# A helical minibinder against a Bradyrhizobium epimerase

The surface covered by this binder is a patch of β-strands and adjoining loops, largely nonpolar but with some charged side chains and accessible backbone. It belongs to a dTDP-4-dehydrorhamnose 3,5-epimerase family protein from Bradyrhizobium. All structures and binding changes described here were computed, not measured.

Target sequence: MRFEATPVSGVFLISADPIQDDRGFFARIFDPDMFAAKGIHFNPWQISLSHNRSKATLRGMHYSRAPESKLVHCTRGKIYDVALDLRRGSSTFGAWFGLELNPLDGTGLFIPPGVAHGYLTIEPDSDVLYHTNCSFDPAAAAGARWNDQAFGIVWPMTPAVINARDAGYPDFEISSS

Starting binder, 63 residues: DLEEFERLLRFFLASIEFILPYFERRRKRSGDPDDEEEEKRAERYSEIGFLRRVANLLRRERR

Computed backbone of the complex, before any changes:
Amino acid sequence: MRFEATPVSGVFLISADPIQDDRGFFARIFDPDMFAAKGIHFNPWQISLSHNRSKATLRGMHYSRAPESKLVHCTRGKIYDVALDLRRGSSTFGAWFGLELNPLDGTGLFIPPGVAHGYLTIEPDSDVLYHTNCSFDPAAAAGARWNDQAFGIVWPMTPAVINARDAGYPDFEISSS
Amino acid sequence: DLEEFERLLRFFLASIEFILPYFERRRKRSGDPDDEEEEKRAERYSEIGFLRRVANLLRRERR
Repeated sequence: MRFEATPVSGVFLISADPIQDDRGFFARIFDPDMFAAKGIHFNPWQISLSHNRSKATLRGMHYSRAPESKLVHCTRGKIYDVALDLRRGSSTFGAWFGLELNPLDGTGLFIPPGVAHGYLTIEPDSDVLYHTNCSFDPAAAAGARWNDQAFGIVWPMTPAVINARDAGYPDFEISSS
Repeated sequence: DLEEFERLLRFFLASIEFILPYFERRRKRSGDPDDEEEEKRAERYSEIGFLRRVANLLRRERR
């Protein structure tokens, strides 16, 4: 298992080392000792699955006002997975990083608290697996719009499916003082 | 603002410095030609994202 620091501070690309044979592969996609050895303190509490029927389905950009961390994998299909740093005190505030994820090798993305996460499905029938360190709290849920011009996120295609909440986040106010 | 532009440039360069070695390792492991096309997309997205952020910076300064 390899941990690669991304351009967004505290966001890591987690590469599994899959064991391949003629049936497919086996990959350990989380190991608490290996995470702790890299200085990543992550204690999964809930595991959730989202299924996306259509290609060009967008979910995000989501974060929590609670100290929520996420480990994100694509377990079916293919997605474009994006982290956006909304931590105002961060050295990488306003930066985003995106990468295609697929189920072929168990690669995932670690999202620290205060970093917004979203994705766009590249293929129909795409599944996303989440490990989170806490229960979902709808009162703490927050977001930024996928196309907010303050951040300049580039998506591989225009969303065809997006819910009203994700489409309707207000323009993010960037302090200029 | 020169300081903000320099920060945006640093983020762009850090993105390229992540992308190139990551896809090099993937190609060594798999040899899949789709990895080359994916690398080109990732580089282009970083370039476009940088240009969008610069354009937004200039728009804000025009105000």

The binder began with two helices against the target. On helix 1, F18 and Y22 covered the area around target L13, F97 and L99, while R25 and R29 lay near target R2. On helix 2, E38 and R41 met target E100, and Y45, I48, R52 and R53 followed the target loop from F151 to P156. Each design was built on the best one so far, the baseline, and compared with it.

## 1. E38W and R59K

The E38W/R59K design was predicted to be a far worse binder than the baseline. Binder E38 had rested against target E100 despite their like charges, and binder R59 had only grazed target Q149. Tryptophan removed the charge and added bulk, but the binder could no longer be placed reliably, and neither swap could be singled out.

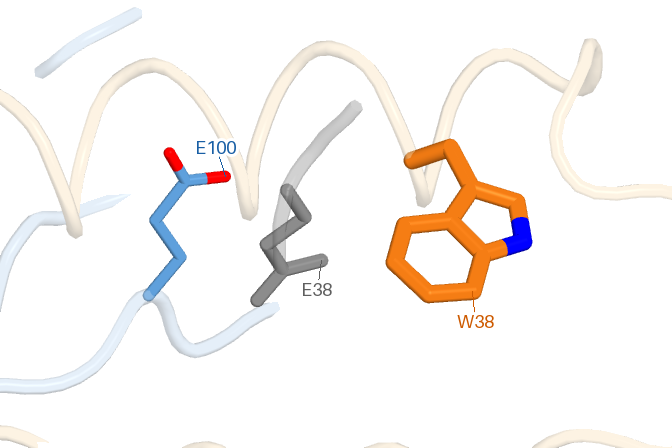
E38W laid onto the earlier pose, with the old side chain gray, the new one orange and target E100 blue. Each close-up shows one of several predicted models, with close polar atoms joined by dashes; the discussion ignores those that don't recur across predictions.

## 2. R7L and R52K

According to the prediction, R7L with R52K bound far worse than the baseline. Both arginines had hydrogen-bonded to target backbone, R7 at F93 and R52 at I153, with R52 also lying against target G152 and V154. A leucine side chain cannot donate such a bond, and lysine has less reach, but no dependable complex emerged to show which mattered.

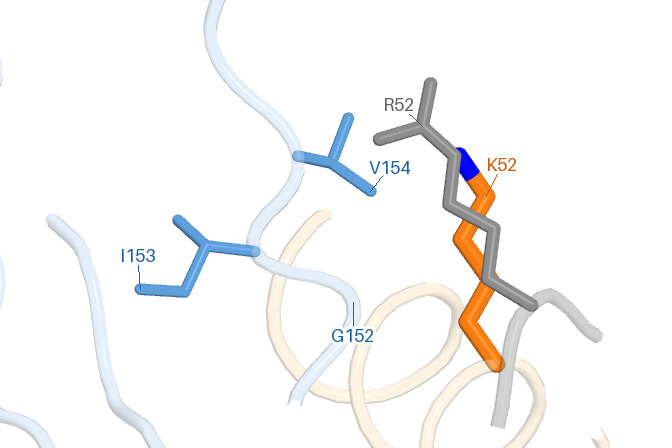
R52K beside target G152, I153 and V154.

## 3. F11S and F18N

Pairing F11S with F18N brought a large loss in computed affinity. Binder F11 had covered target T92 and A95, and binder F18 had nestled among target E4, A5, T6, P7, L13 and F97. Small polar replacements probably gave up too much buried nonpolar surface, and the binder found no convincing position.

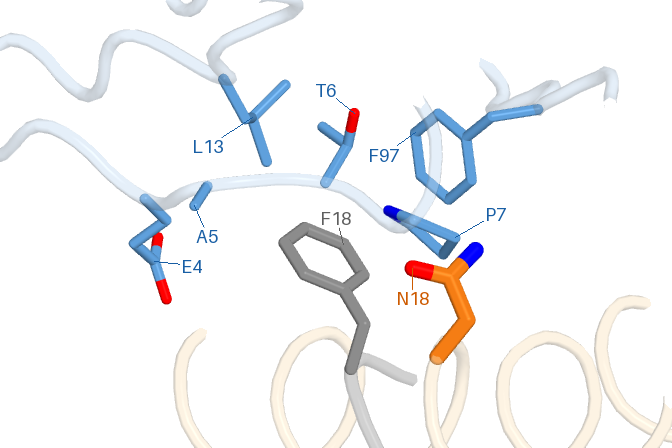
F18N laid onto the earlier pose, with target E4, A5, T6, P7, L13 and F97.

## 4. E38R

E38R was expected to leave the binder far less able to bind. Turning the acid beside target E100 into a base might have created a salt bridge, yet the docking became uncertain. Crowding of binder R41, already paired with that glutamate, is conceivable, but the contacts did not explain the loss.

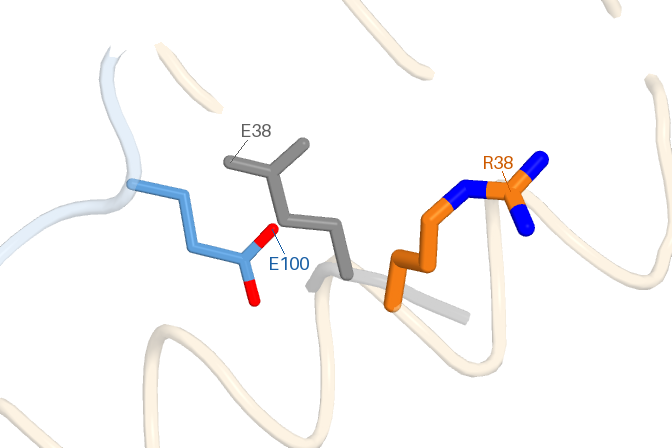
E38R laid onto the earlier pose beside target E100.

## 5. F11A and F18W

With F11A and F18W, predicted affinity rose. Binder A11 let go of target T92 and A95. Binder W18 kept the packing against target T6, P7, L13 and F97 and added a hydrogen bond to the backbone of target A5. Elsewhere, binder Y22, R29 and N56 came against target E4, R2 and Q149, respectively.

An indole plausibly suited this site because it offers both a broad nonpolar face and an NH donor, though neither swap was tested alone. Both were carried forward.

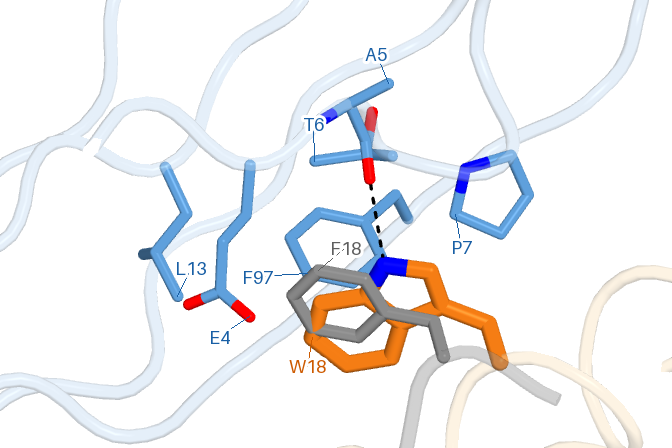
F18W among target E4, A5, T6, P7, L13 and F97.

## 6. E38Q and R52L

The E38Q/R52L design was modelled as a far worse binder than the new baseline. Binder Q38 still touched target E100 without the repulsion, although binder D34 now brought its own negative charge close. Binder L52 kept contact with target G152 but lost V154 and the backbone bond to I153. Either swap could have been costly.

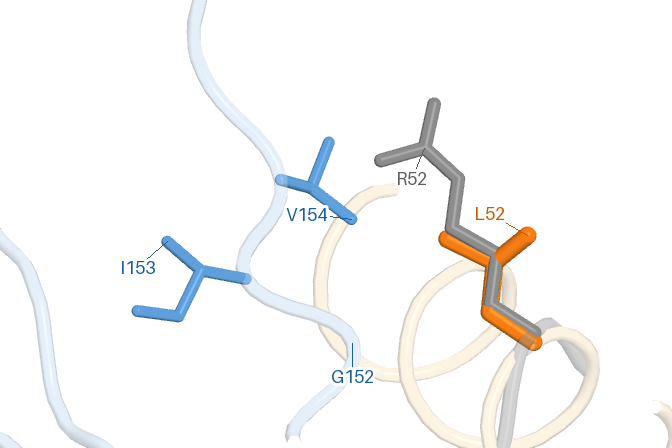
R52L beside target G152, I153 and V154.

## 7. R25E and I48T

The prediction had R25E with I48T binding far worse than the baseline. Binder R25 had formed a salt bridge with target E4, and binder I48 had leaned on target V154. Setting acid against acid and shrinking a nonpolar contact could both have hurt, but there was no trustworthy arrangement to inspect.

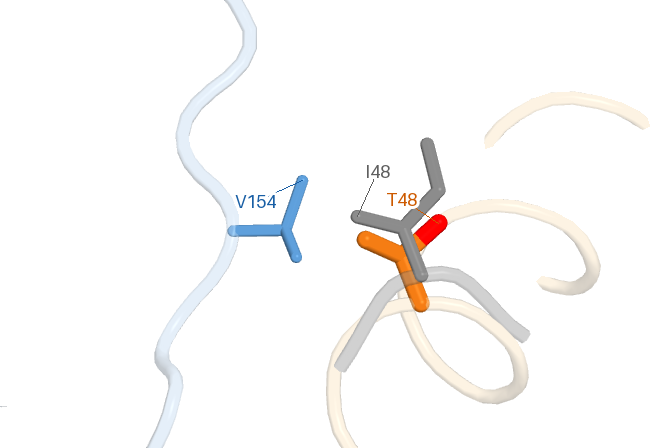
I48T beside target V154.

## 8. G49L

G49L produced a large loss in predicted affinity. Binder G49 had just brushed target W96, G152 and V154, and with leucine there the binder had no clear seat. The gap under helix 2 was probably too tight for a bulky, branched side chain.

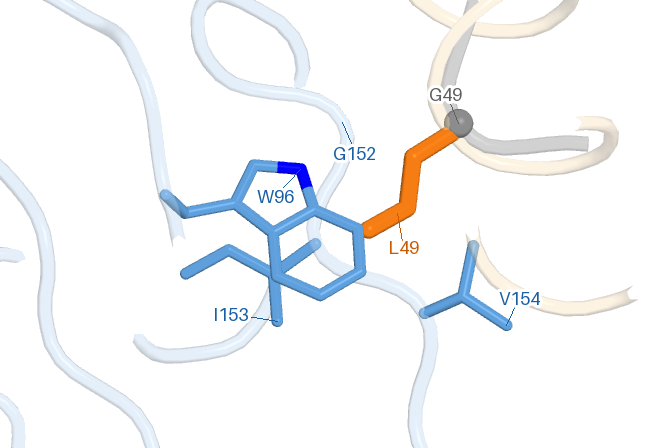
G49L laid onto the earlier pose, with target W96, G152, I153 and V154.

## 9. Y22F and Y45H

Y22F and Y45H were predicted to leave the binder much less able to bind. Binder Y22 had contacted target E4, L13 and L99, while binder Y45 lay against target Y80, V154 and P156. One swap removed a hydroxyl and the other introduced a smaller, more polar ring. With the complex poorly defined, their effects could not be separated.

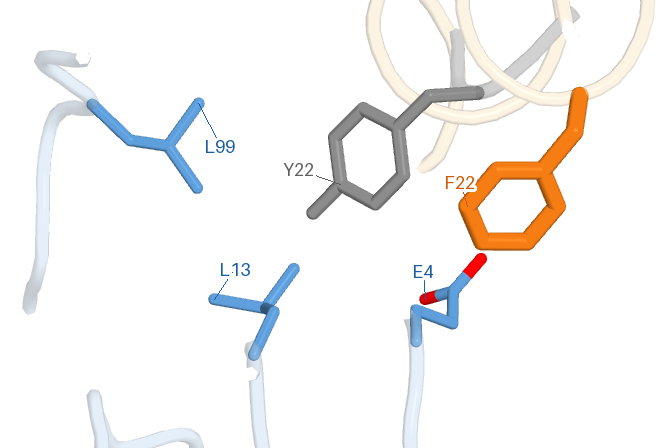
Y22F laid onto the earlier pose, with target E4, L13 and L99.

## 10. R41K and N56T

With R41K and N56T, computed affinity fell sharply. Binder R41 had made the salt bridge to target E100, and binder N56 had touched target Q149. Lysine keeps the charge but lacks arginine's forked geometry, and β-branched threonine tends to sit poorly in helices. Either might explain why the placement became unreliable.

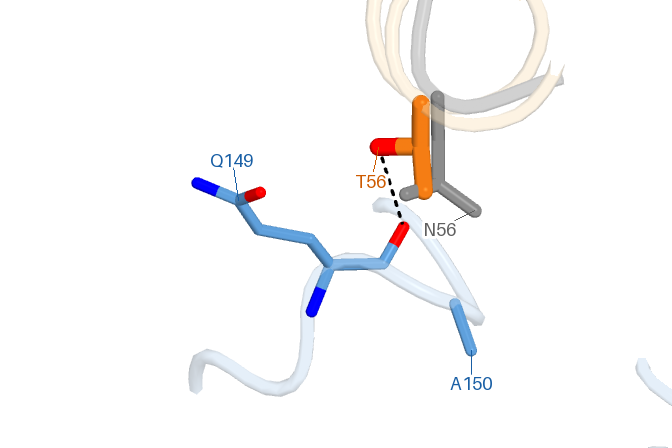
N56T beside target Q149 and A150.

## 11. E38Y and R59H

The E38Y/R59H design came out as a far worse predicted binder. In the baseline, binder E38 lay against target E100, and binder R59 by now hydrogen-bonded to target Q149. Histidine may have been too short for that bond, and tyrosine a poor substitute for the acid, but the model was too uncertain to tell.

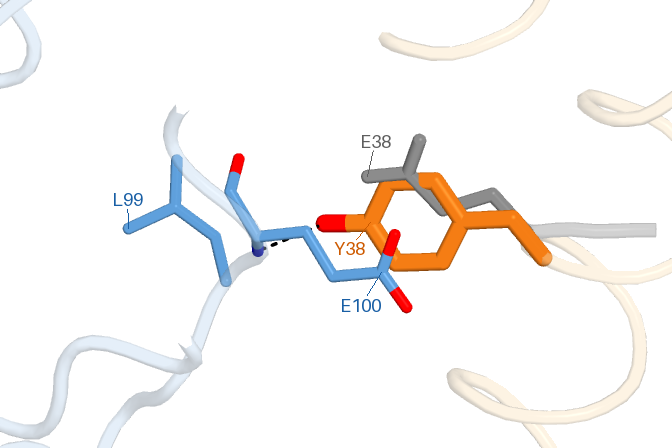
E38Y beside target L99 and E100.

## 12. Y22I and R53I

According to the prediction, Y22I with R53I bound far worse than the baseline. Binder Y22 had spread over target E4, L13 and L99. Binder R53 had rested on target F151 and hydrogen-bonded to the backbone of target G94 and A150. Isoleucine offers neither a flat ring nor side-chain donors, which may be why no credible docking remained.

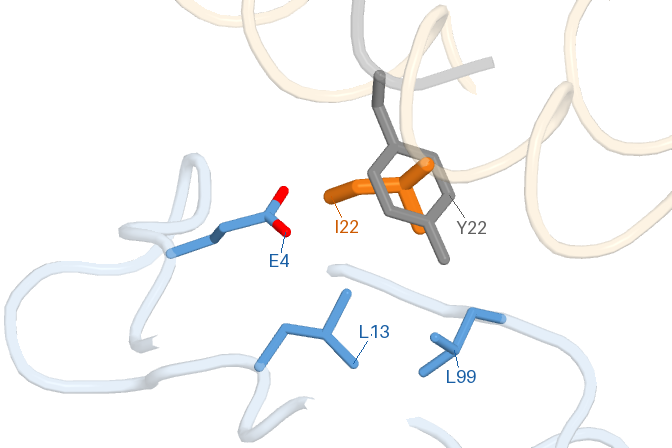
Y22I beside target E4, L13 and L99.

## 13. R29E

R29E gave a gain in predicted affinity. Binder R29 had pressed against target R2, positive against positive, whereas E29 formed a salt bridge with it. Binder W18 also reached target L99, while binder Y22 left target E4 and binder R25 moved near target R2.

The gain belonged to this swap alone, most likely because it turned repulsion into attraction. E29 joined A11 and W18 in the baseline.

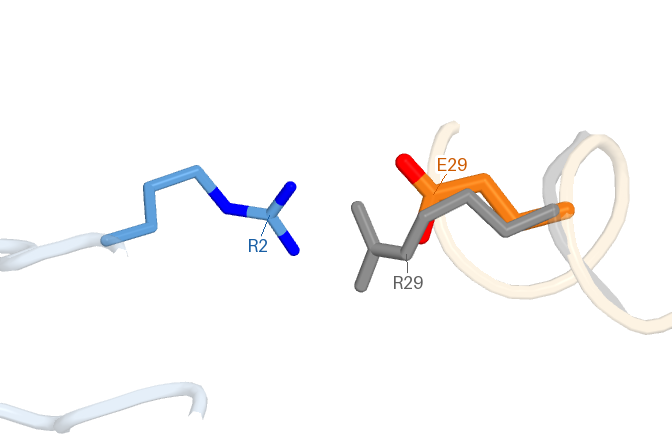
R29E beside target R2.

## 14. E38N and I48T

E38N with I48T was expected to leave the binder far less able to bind. The binder adopted a different pose, in which its N38 had left target E100 to touch target V154 and hydrogen-bond to the backbone of target W155. Binder T48 made no lasting contact where isoleucine had met target V154. The new bond apparently did not compensate for the rearrangement.

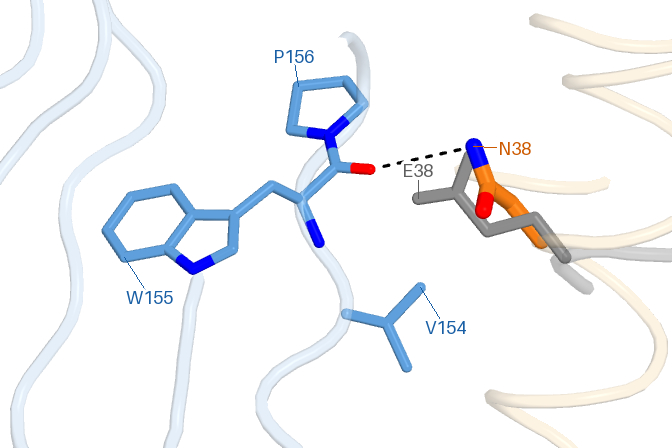
E38N with the old binder laid onto the new pose, beside target V154, W155 and P156.

## 15. Y45W and R53L

With Y45W and R53L, modelled affinity dropped steeply. Tryptophan may have been too large where binder Y45 had fitted against target Y80, V154 and P156. Leucine could not reproduce the bonds from binder R53 to the backbone of target G94 and A150. The complex was too ill-defined to distinguish these explanations.

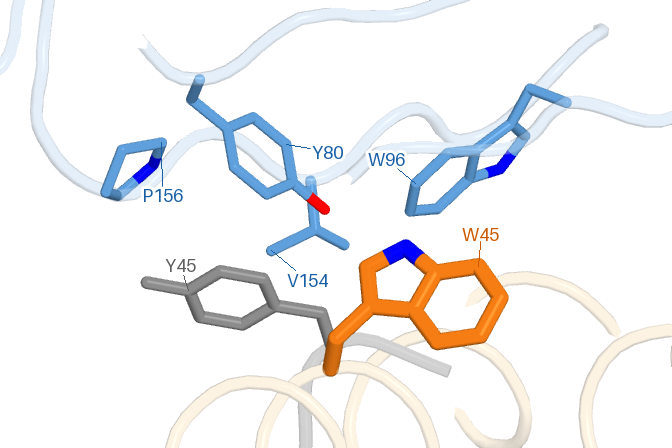
Y45W laid onto the earlier pose, with target Y80, W96, V154 and P156.

## 16. E38Q and K40R

The E38Q/K40R design was predicted to be a worse binder than the baseline. Binder Q38 stayed against target E100 without the like charge, and binder position 40 had no persistent contact before or after. Binder Y45 picked up target W155 and binder R53 settled against target G94, while binder R52 lost target V154. These shifts did not readily explain the decline.

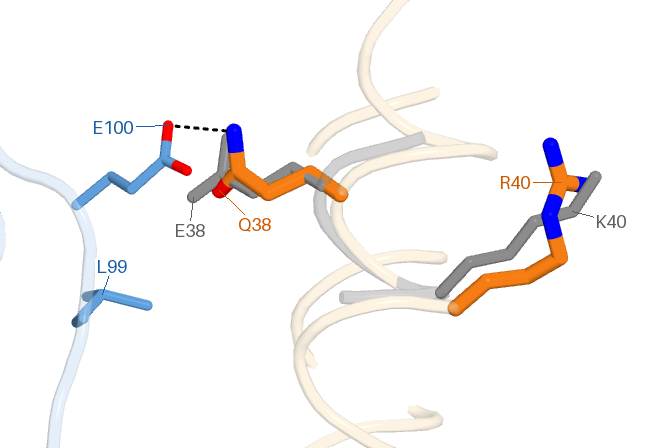
E38Q and K40R, with target L99 and E100.

## 17. G49S and N56Y

The prediction had G49S with N56Y binding better than the baseline. Where glycine had hardly reached the target, binder S49 packed against target W96 and hydrogen-bonded to it and to the backbone of target G152. Binder Y56 extended the contact with target Q149 to A150. Binder R53 gained a backbone bond to target F151 and contact with target G152, as binder R52 withdrew from target G152 and V154.

Serine seemed small enough for the gap that had not accepted leucine, and able to satisfy the polar groups lining it. The tyrosine may have contributed too, and both swaps were carried forward.

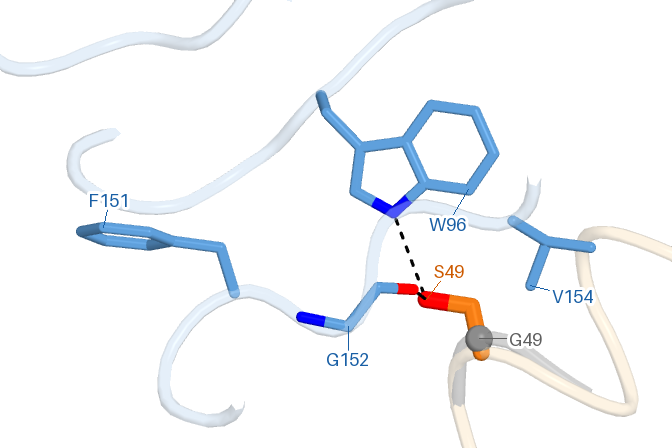
G49S among target W96, F151, G152 and V154.

## 18. R52K

R52K made essentially no change in predicted affinity. Binder K52 lost the arginine's backbone bond to target I153 and found no stable replacement, so that bond appeared dispensable here. This cast suspicion on R7L in design 2, although binder R52 had been more closely packed then. The baseline kept its arginine.

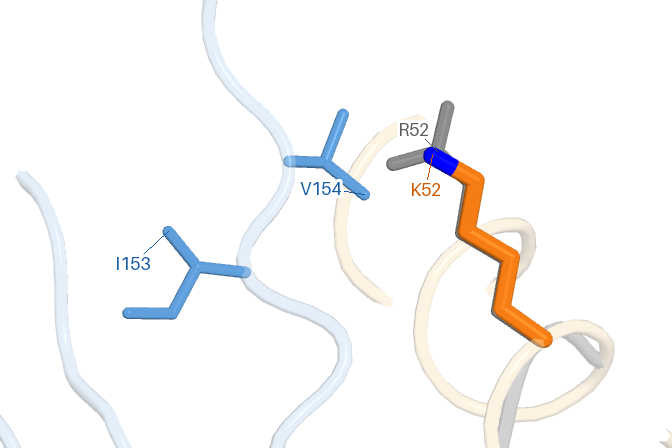
R52K beside target I153 and V154.

## 19. S15N and A42L

S15N and A42L were expected to leave the binder less able to bind. Binder S15 had only skimmed target P7, whereas N15 packed against it and bonded to the backbone of target W96. Binder L42 reached target Y80 and L99, which alanine had not. Binder A11 also met target A95, and binder E38 bonded to the backbone of target E100.

The added contacts did not account for the loss, though strain or the cost of burying an amide might. Neither swap was kept.

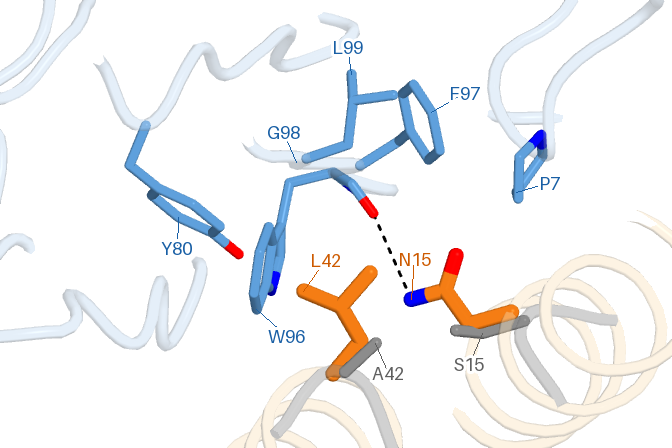
S15N and A42L, with target P7, Y80, W96, F97, G98 and L99.

## What this target wants from a binder

Design 17 was the best overall, carrying F11A, F18W, R29E, G49S and N56Y. It was predicted to bind far better than the start, with a confidently modelled interface.

Final binder: DLEEFERLLRAFLASIEWILPYFERRRKESGDPDDEEEEKRAERYSEISFLRRVAYLLRRERR

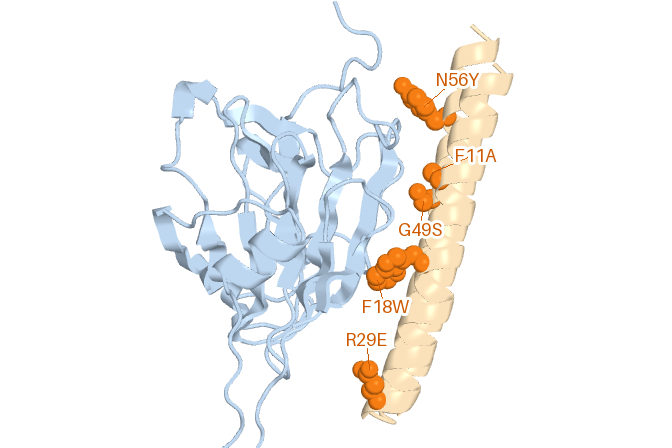
The final complex, with the target pale blue, the binder pale orange and side chains that differ from the start as orange spheres.

On helix 1, the predictions favored aromatics over the patch around target L13, F97 and L99: tryptophan at binder position 18, which also bonded to target backbone, and tyrosine at 22. Alongside that tryptophan, alanine sufficed at 11. Complementary charges completed this side, with an acid at 29 facing target R2, the only gain traced to a lone swap, and arginine at 25 facing target E4.

On helix 2, they favored nonpolar packing from Y45 and I48 around target V154, a small hydrogen-bonding residue at 49, arginine at 53 for the target's exposed backbone, and Y56 and R59 beside target Q149. Binder E38 and R41 were best left together at target E100, while position 52 tolerated lysine in the final design. Most of these preferences came from paired swaps and remain tentative individually.

The predictions argued against bulk at binder position 49, against making both 11 and 18 small and polar, and against aliphatic replacements at 53. Every design that replaced binder E38 also fared worse, despite its like-charged neighbor. Neither relieving an apparent repulsion nor adding contacts guaranteed better predicted binding.